Biochemist: The target is a DUF3788 family protein from Bacteroidaceae: MIVLFSVKLILTNKEEYPDDSVLERVLQQSYPMYRQMLQQLQAGGIEVAWNYYNDGKAWLGKLMWKKKNLGWLHVYSGMFRITIYFTEKYKPGVIGLDIPQNIKDGFLQASPSGKLIPLTLPIAQEQDLAVLLCLTEYKKKCR

The starting design is a 64-residue minibinder: QNLFAKDSWVRAENVIHRVIKMLDRGVSVEDALAFARQFLGPELVRFLADIVEDYMEERKGEQQ

Predicted structure:
């Protein structure tokens, strides 16, 4: 809920597919980190599939591994975030991962009574990419 | 939560929580998504459907 609420999605023009030139323009100084994220995800067989959502007036990226949607890519002016949803069943597993405590704390607070819990990860530096890779590899195993 | 929120992404998020509760109580995916269509356009319902698909797959992995 907080992920969609706190900032506005910037990719709002359905006539402008989020190719490299569009993403470079909107992400600005964050664009090199986005490129590095794509390369590291691709090494794990994960690709971004873009769709425009008319009622939401925005493009979202889906992180696809084979036919499984591992998470969602949200783009804002000068920054981007990944959201991965987990069922409560996998909460102990997420907490047991080798990822920073502040990420675990945010995950535990995101939907305290909910059965579907978002983990939102802003990607700004290489350490954030390492966390993302750990989470996406874990999500592949959530069946 | 406000199922009539003006911001469509906020509304979608609120509808997701209601849909998950419906699924947990045994409402079919078809009926839960039919409920969502009362509040969201077809593309945001598709967004929810992707999330619901993932949720239901992870629920199958639960041993009860």
């Amino acid at each position: 809920m907080i992920v969609l609420f706190s900032v506005k999605l910037i990719l709002t023009n359905k006539e402008e597919y989020p190719d490299d030139s569009v993403l470079e323009r909107v992400l600005q100084q964050s664009y090199p980190m986005y490129r590095q994220m794509l390369q590291q995800l691709q090494a794990g067989g994960i690709e971004v599939a873009w769709n425009y959502y008319n009622d939401g007036k925005a493009w979202l990226g889906k992180l696809m591994w084979k036919k499984k949607n591992l998470g969602w890519l949200h783009v804002y002016s000068g920054m981007f975030r990944i959201t991965i949803y987990f069922t409560e069943k996998y909460k102990p597993g997420v907490i047991g991962l080798d990822i920073p405590q502040n990420i675990k704390d945010g995950f535990l607070q995101a939907s305290p009574s909910g059965k579907l819990i978002p983990l939102t990860l802003p990607i700004a530096q290489e350490q954030d990419l390492a966390v993302l890779l750990c989470l996406t590899e874990y999500k592949k195993k959530c069946r | 939560q406000n199922l009539f929120a003006k911001d469509s992404w906020v509304r979608a998020e609120n509808v997701i929580h209601r849909v998950i509760k419906m699924l947990d109580r045994g409402v079919s995916v078809e009926d839960a998504l039919a409920f969502a269509r009362q509040f969201l356009g077809p593309e945001l319902v598709r967004f929810l459907a992707d999330i619901v698909e993932d949720y239901m797959e992870e629920r199958k992995g639960e041993q009860q």

All structures and changes in binding here are predictions, not measurements.

What does the binder mutation L40Y do?

Structural biologist: It is predicted to be deleterious. The binder's L40 sits in a loop and only grazes target D55. With tyrosine there, the model cannot place the binder reliably. So faint a contact doesn't explain the result, though the loop may lack room for a ring. The starting sequence remains the working design.

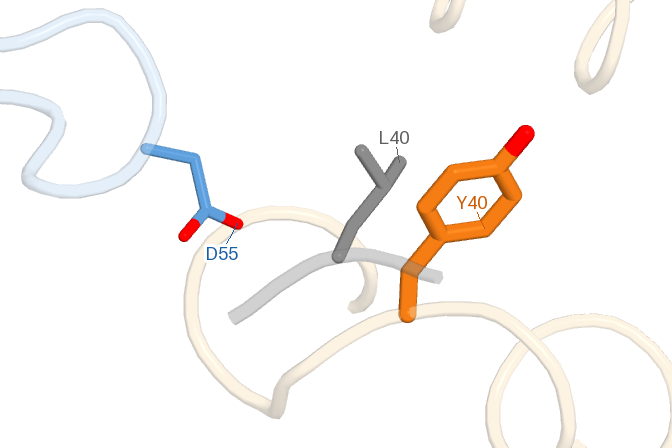
L40Y is shown beside target D55, with the old side chain in gray, the new one in orange and the target in blue. Each close-up shows one of several predicted models, with close polar atoms joined by dashes; the text counts only contacts that most of the models share.

Biochemist: What about F47N, in helix 3?

Structural biologist: That mutant is less likely to bind, by the model. The binder's F47 rests against target Y53, L60 and W72, a patch of aromatic and aliphatic side chains. Small, polar asparagine probably cannot cover that surface, and no dependable binding mode emerges. Phenylalanine stays.

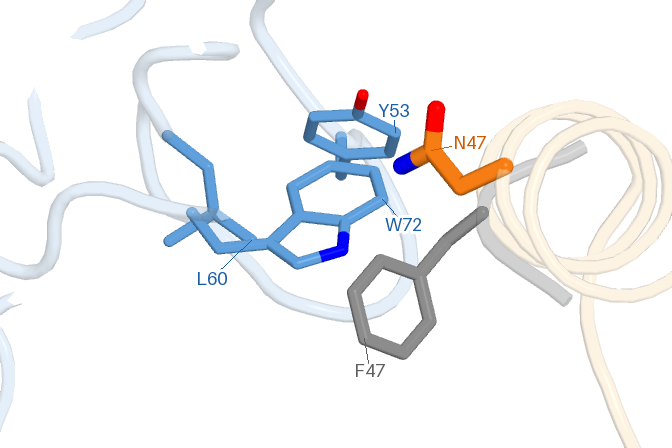
F47N is overlaid on the earlier design's pose, with target Y53, L60 and W72.

Biochemist: How does Y55D fare, farther along that helix?

Structural biologist: It scores below the working design and is set aside. The binder's Y55 lies against target T87, K115 and L116. The mutant's placement is uncertain, but I infer that a short carboxylate cannot replace the ring's broad packing surface, even with a lysine nearby.

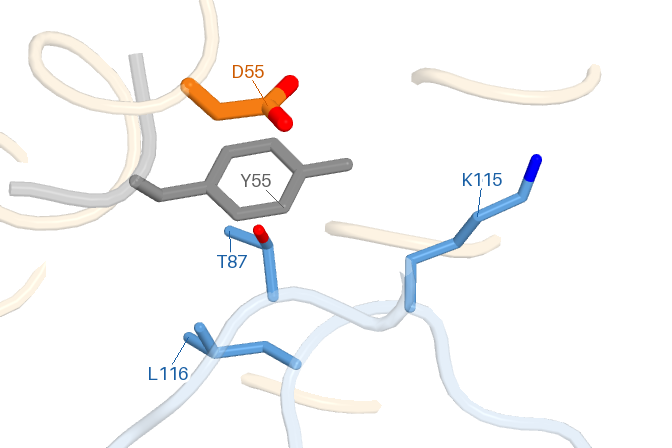
Y55D is shown with target T87, K115 and L116.

Biochemist: And I51V?

Structural biologist: It is predicted to be neutral. In helix 3, the binder's I51 nestles against target W72 and Y85. Valine, one carbon smaller, only brushes those rings and target L116. The looser fit seems tolerable, perhaps because the side chain is still branched and hydrophobic. With nothing gained, isoleucine is kept.

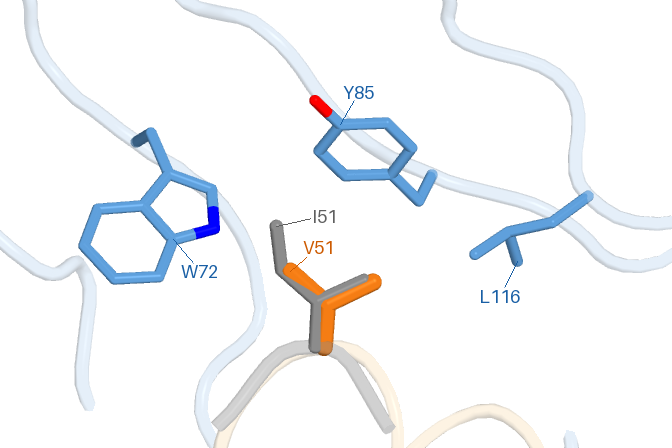
I51V is shown with target W72, Y85 and L116.

Biochemist: What happens next door with D50I?

Structural biologist: The mutation is predicted to diminish binding, so it is dropped. The binder's D50 forms a salt bridge with target K62 and leans on target W72. Isoleucine might suit a tryptophan neighbor, but it cannot pair with a lysine's charge, and the model finds no convincing arrangement for the complex.

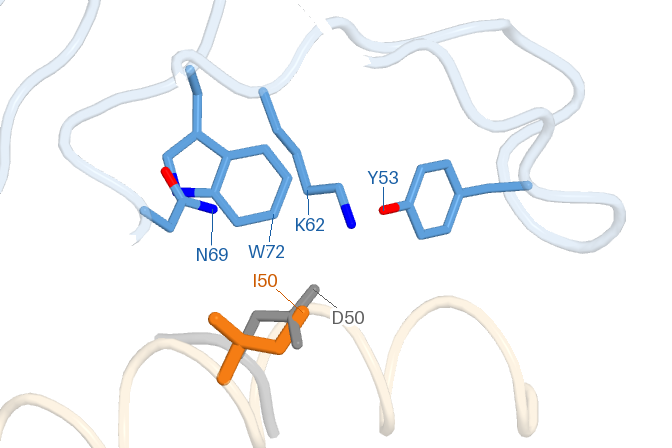
D50I appears among target Y53, K62, N69 and W72.

Biochemist: And D50F at the same position?

Structural biologist: It also scores below the working design, again without a reliable placement. Neither an aliphatic nor an aromatic side chain substitutes for aspartate, which suggests that pairing with target K62 matters more than adding hydrophobic surface near target W72. The binder keeps D50.

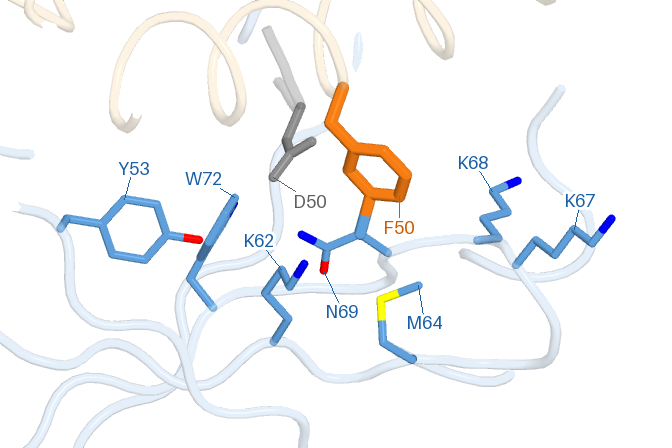
D50F is shown with nearby target residues, including K62, K68 and W72.

Biochemist: Over in helix 1, what does R11E do?

Structural biologist: By the model, it makes the design less likely to bind. The binder's R11 makes a salt bridge with target D55. Glutamate reverses the charge, plausibly turning attraction into repulsion, although the mutant complex is too uncertain to show this. Arginine is retained.

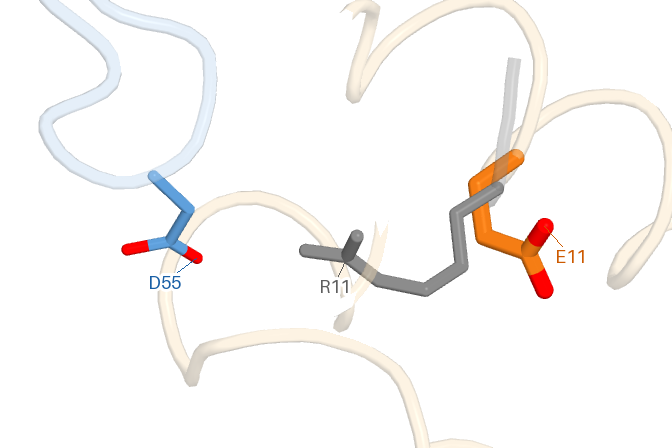
R11E is shown next to target D55.

Biochemist: How about G41Y?

Structural biologist: That is predicted to be deleterious. The binder's G41, in the loop before helix 3, hydrogen bonds to target D55 through its backbone. Glycine permits close approaches and unusual backbone angles, and tyrosine may interfere with either. The mutant has no well-defined position on the target, and glycine stays.

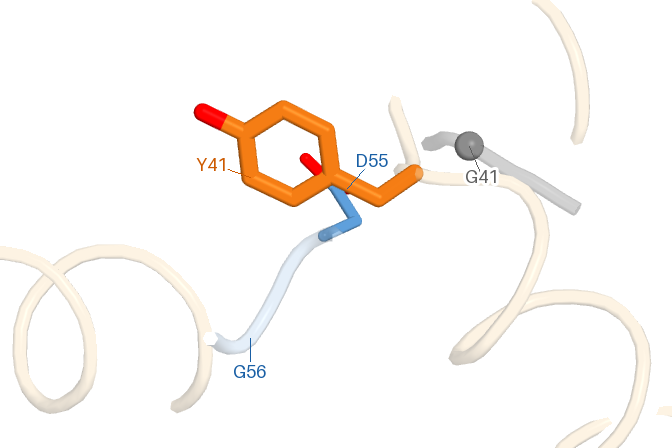
G41Y is superimposed on the earlier design's pose, beside target D55 and G56.

Biochemist: What is the outcome for L44H?

Structural biologist: Binding is predicted to diminish. The binder's L44, early in helix 3, fits against target D55 and G56. Leucine can lie snugly on the backbone that a glycine leaves exposed, whereas histidine's polar ring probably fits less well. The model cannot settle on a complex, and the working design is unchanged.

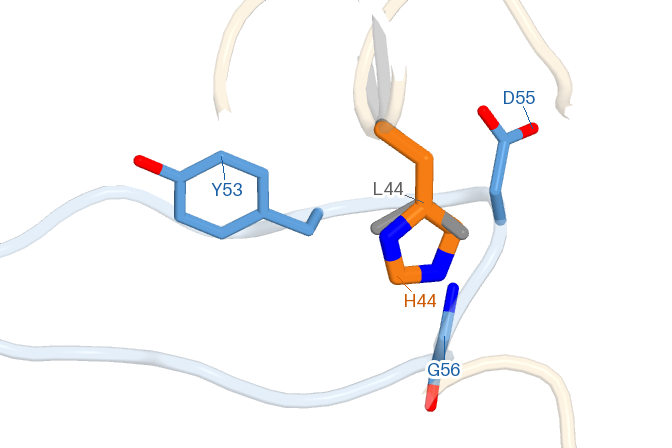
L44H is shown with target Y53, D55 and G56.

Biochemist: What about E58Q, near the other end of helix 3?

Structural biologist: It scores far above the working design and takes its place. The binder's E58 hydrogen bonds to the side chain and backbone of target T87, contacts target Y90 and C142, and forms a salt bridge with target K139. Glutamine gives up that bridge but keeps the rest, adding a hydrogen bond to the backbone of target Y85 and packing against target F86.

An amide can donate a hydrogen bond to a backbone carbonyl, which a carboxylate cannot, and it costs less to bury. That may explain the gain, which comes even though binder D54 loses its salt bridge to target K68.

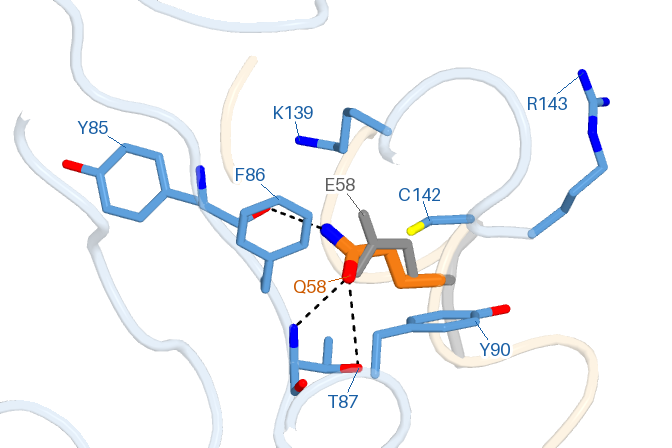
E58Q is shown amid target Y85, F86, T87, Y90, K139 and C142.

Biochemist: With Q58 in the binder, what does E43M do?

Structural biologist: It scores level with the working design. Near the start of helix 3, binder E43 touches target Y53 and N54 and hydrogen bonds to the latter's backbone. Methionine keeps only the Y53 contact. Elsewhere, binder W9 gains contact with target A58 and binder H17 hydrogen bonds to target S113, while binder D24 stops packing against target K115. These shifts may cancel out, and the mutation is not adopted.

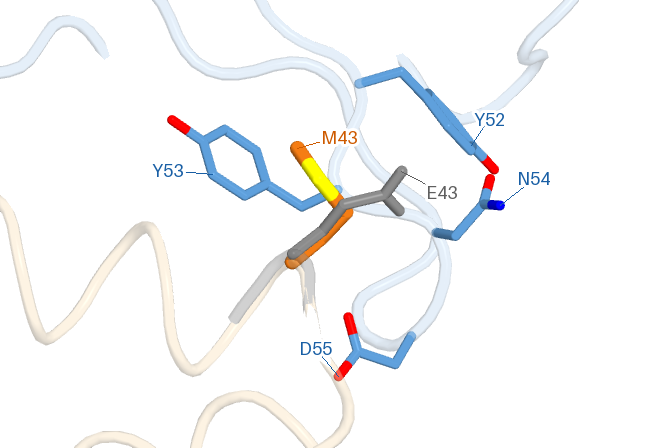
E43M is shown alongside target Y52, Y53, N54 and D55.

Biochemist: And S8N, in helix 1?

Structural biologist: Predicted binding is essentially unchanged. Serine and asparagine both touch target D55 and hydrogen bond to its backbone, so either small polar residue seems to serve. Binder E13 picks up contacts with target M1 and I2, while binder I20 loses its contact with target L116. Serine stays.

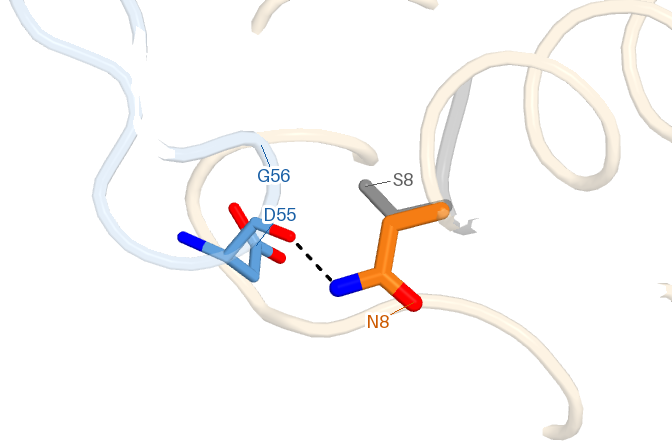
S8N is shown with target D55 and G56.

Biochemist: Back at binder position 47, how does F47Y compare?

Structural biologist: It is predicted to boost binding, and it joins E58Q in the working design. Tyrosine covers target Y53, L60 and W72 just as phenylalanine does. Elsewhere, binder W9 gains contact with target A58, and binder H17 and I20 with target S113. The hydroxyl has no evident hydrogen bond partner on the target, so the local contacts don't explain the gain. Taken with F47N, the result suggests that this patch favors an aromatic ring.

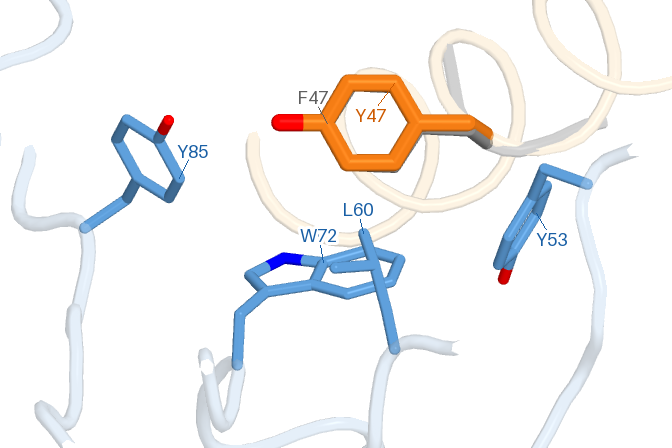
F47Y is shown against target Y53, L60, W72 and Y85.

Biochemist: What does I16K do?

Structural biologist: This mutation is predicted to be beneficial and is carried forward too. In helix 1, the binder's I16 only skims target S113. Lysine instead hydrogen bonds to target Y85. Its long, flexible chain apparently delivers a donor to the tyrosine hydroxyl, which isoleucine has no means of doing.

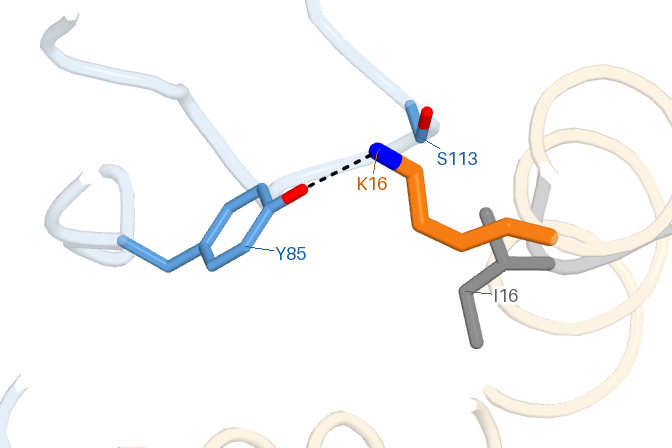
I16K is shown with target Y85 and S113.

Biochemist: One helical turn along, what about I20E?

Structural biologist: The mutant is far less likely to bind, by the model. The binder's I20 sits against target S113 and L116. Glutamate still touches L116 and hydrogen bonds to the backbone of target K115, but binder D24 loses its own bond to that backbone, and binder K16 loses its bond to target Y85. New packing, of binder V10 on target F5 and binder D24 on target K115, does not make up the difference. A charge beside leucine is probably costly and may unsettle its neighbors, so isoleucine is kept.

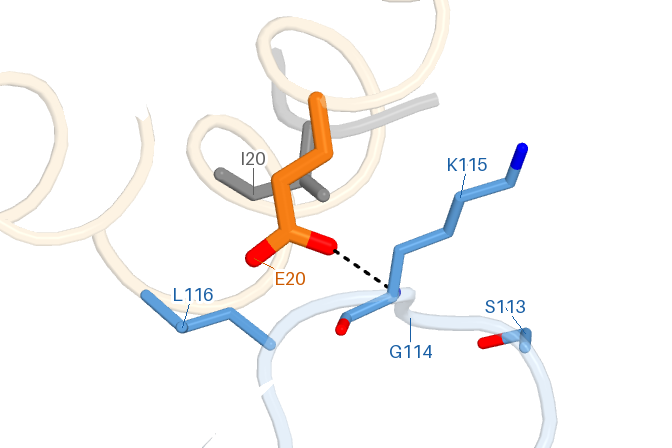
I20E is shown beside target S113, G114, K115 and L116.

Biochemist: How does K16P turn out?

Structural biologist: It scores far below the working design, with no trustworthy placement on the target. Proline cannot make lysine's hydrogen bond to target Y85. It also lacks the backbone amide hydrogen that a helix relies on, so it probably distorts helix 1. Lysine remains.

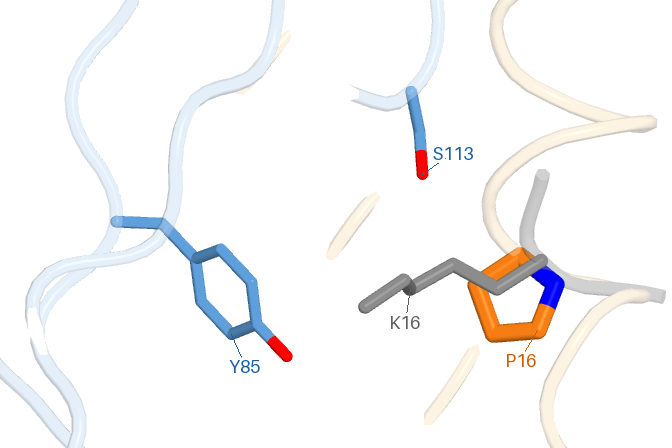
K16P is laid over the earlier design's pose, with target Y85 and S113.

Biochemist: And E43H?

Structural biologist: The prediction is neutral. Histidine preserves glutamate's contacts with target Y53 and N54, including the hydrogen bond to the N54 backbone. It adds a bond to the backbone of target Y52 and removes a negative charge near target D55. That looks favorable, so the contacts don't explain the lack of a gain. As with methionine, the position seems tolerant, and glutamate stays.

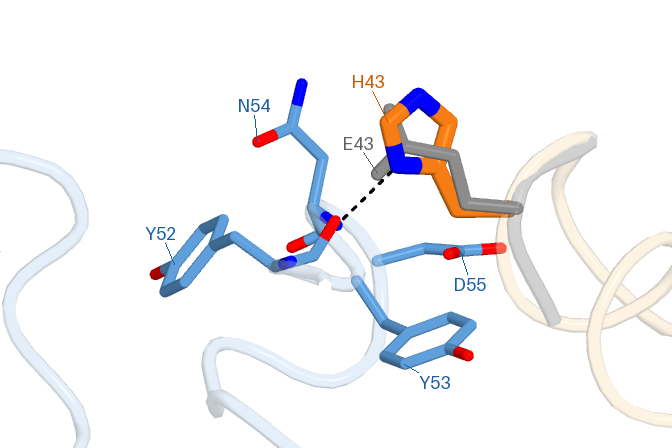
E43H is shown with target Y52, Y53, N54 and D55.

Biochemist: What happens with Y55W?

Structural biologist: It is predicted to be strongly deleterious. The binder's tyrosine spans target T87, K115 and L116, whereas tryptophan keeps only K115. The larger ring system presumably cannot settle into the same space. Since aspartate also fares poorly here, the site seems to favor tyrosine's size and shape, and the working design retains it.

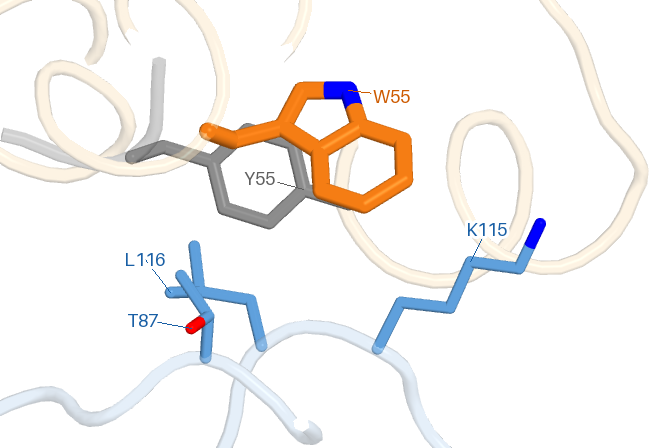
Y55W is shown near target T87, K115 and L116.

Biochemist: What about D54N, just before it in helix 3?

Structural biologist: Binding is predicted to diminish, so aspartate stays. The binder's D54 forms a salt bridge with target K139. Asparagine makes only a hydrogen bond to that lysine, while also bonding to the backbone of target N69. Meanwhile, binder Q58 loses its backbone bond to target Y85 and its contact with target F86. With binder position 58 now neutral, the aspartate may be needed to balance the lysine and hold this end of the helix in place.

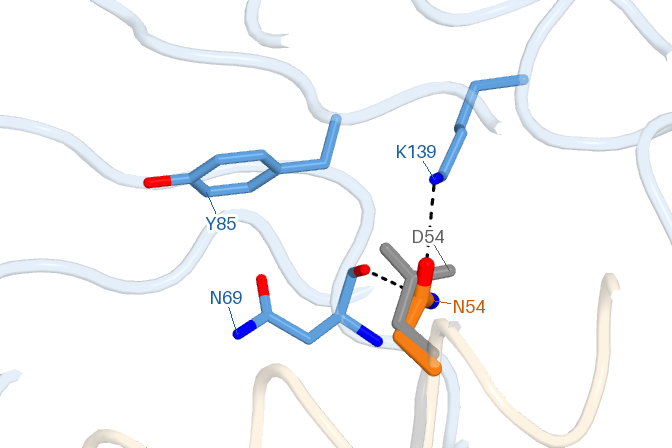
D54N is shown with target N69, Y85 and K139.

Biochemist: Which design ranks highest overall?

Structural biologist: The one carrying I16K, F47Y and E58Q. It scores far above the start, and its interface is predicted with confidence. Its sequence is: QNLFAKDSWVRAENVKHRVIKMLDRGVSVEDALAFARQFLGPELVRYLADIVEDYMEQRKGEQQ

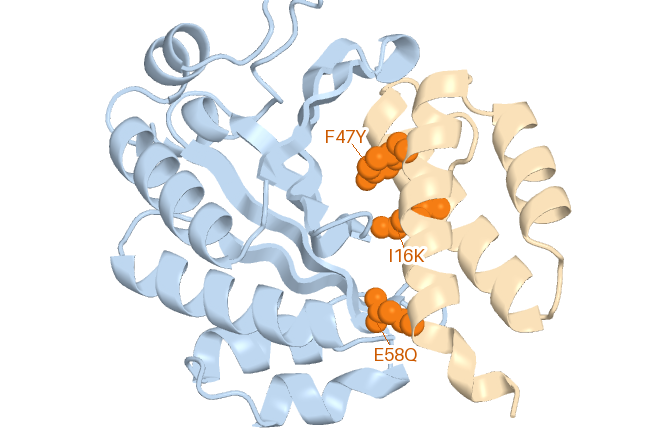
The whole final complex is shown with the target in pale blue, the binder in pale orange and the side chains changed by I16K, F47Y and E58Q as orange spheres.

Biochemist: So what does this target want from a binder?

Structural biologist: The predictions favor a well-fitted hydrophobic face on helix 3. That means an aromatic ring at binder position 47, preferably tyrosine, over target Y53, L60 and W72. It also means leucine at binder position 44, isoleucine or valine at 51, and tyrosine at 55. From helix 1, binder I20 covers target S113 and L116. Binder W9 lies against target L9, Y53, G56, A58 and L60, although no mutant tests its contribution.

Around that face, they favor polar groups matched to their partners. On the binder, these are glutamine at 58 for the backbone of target Y85 and T87, lysine at 16 for target Y85, and aspartates at 50 and 54 for target K62 and K139. Near target D55, the binder does best to keep L40, G41 and R11, though the arginine's salt bridge is absent from the final model. Binder positions 8 and 43 accept the alternatives tried.

The predictions disfavor bulky rings in the binder's loop, proline within helix 1, acids at 11, 20 or 55, histidine at 44, asparagine at 47, tryptophan at 55 and hydrophobic residues at 50. Trading an acid for an amide depends on the site: it is favored at binder position 58, against the target's strand backbone, and disfavored at 54, where the acid pairs with a lysine.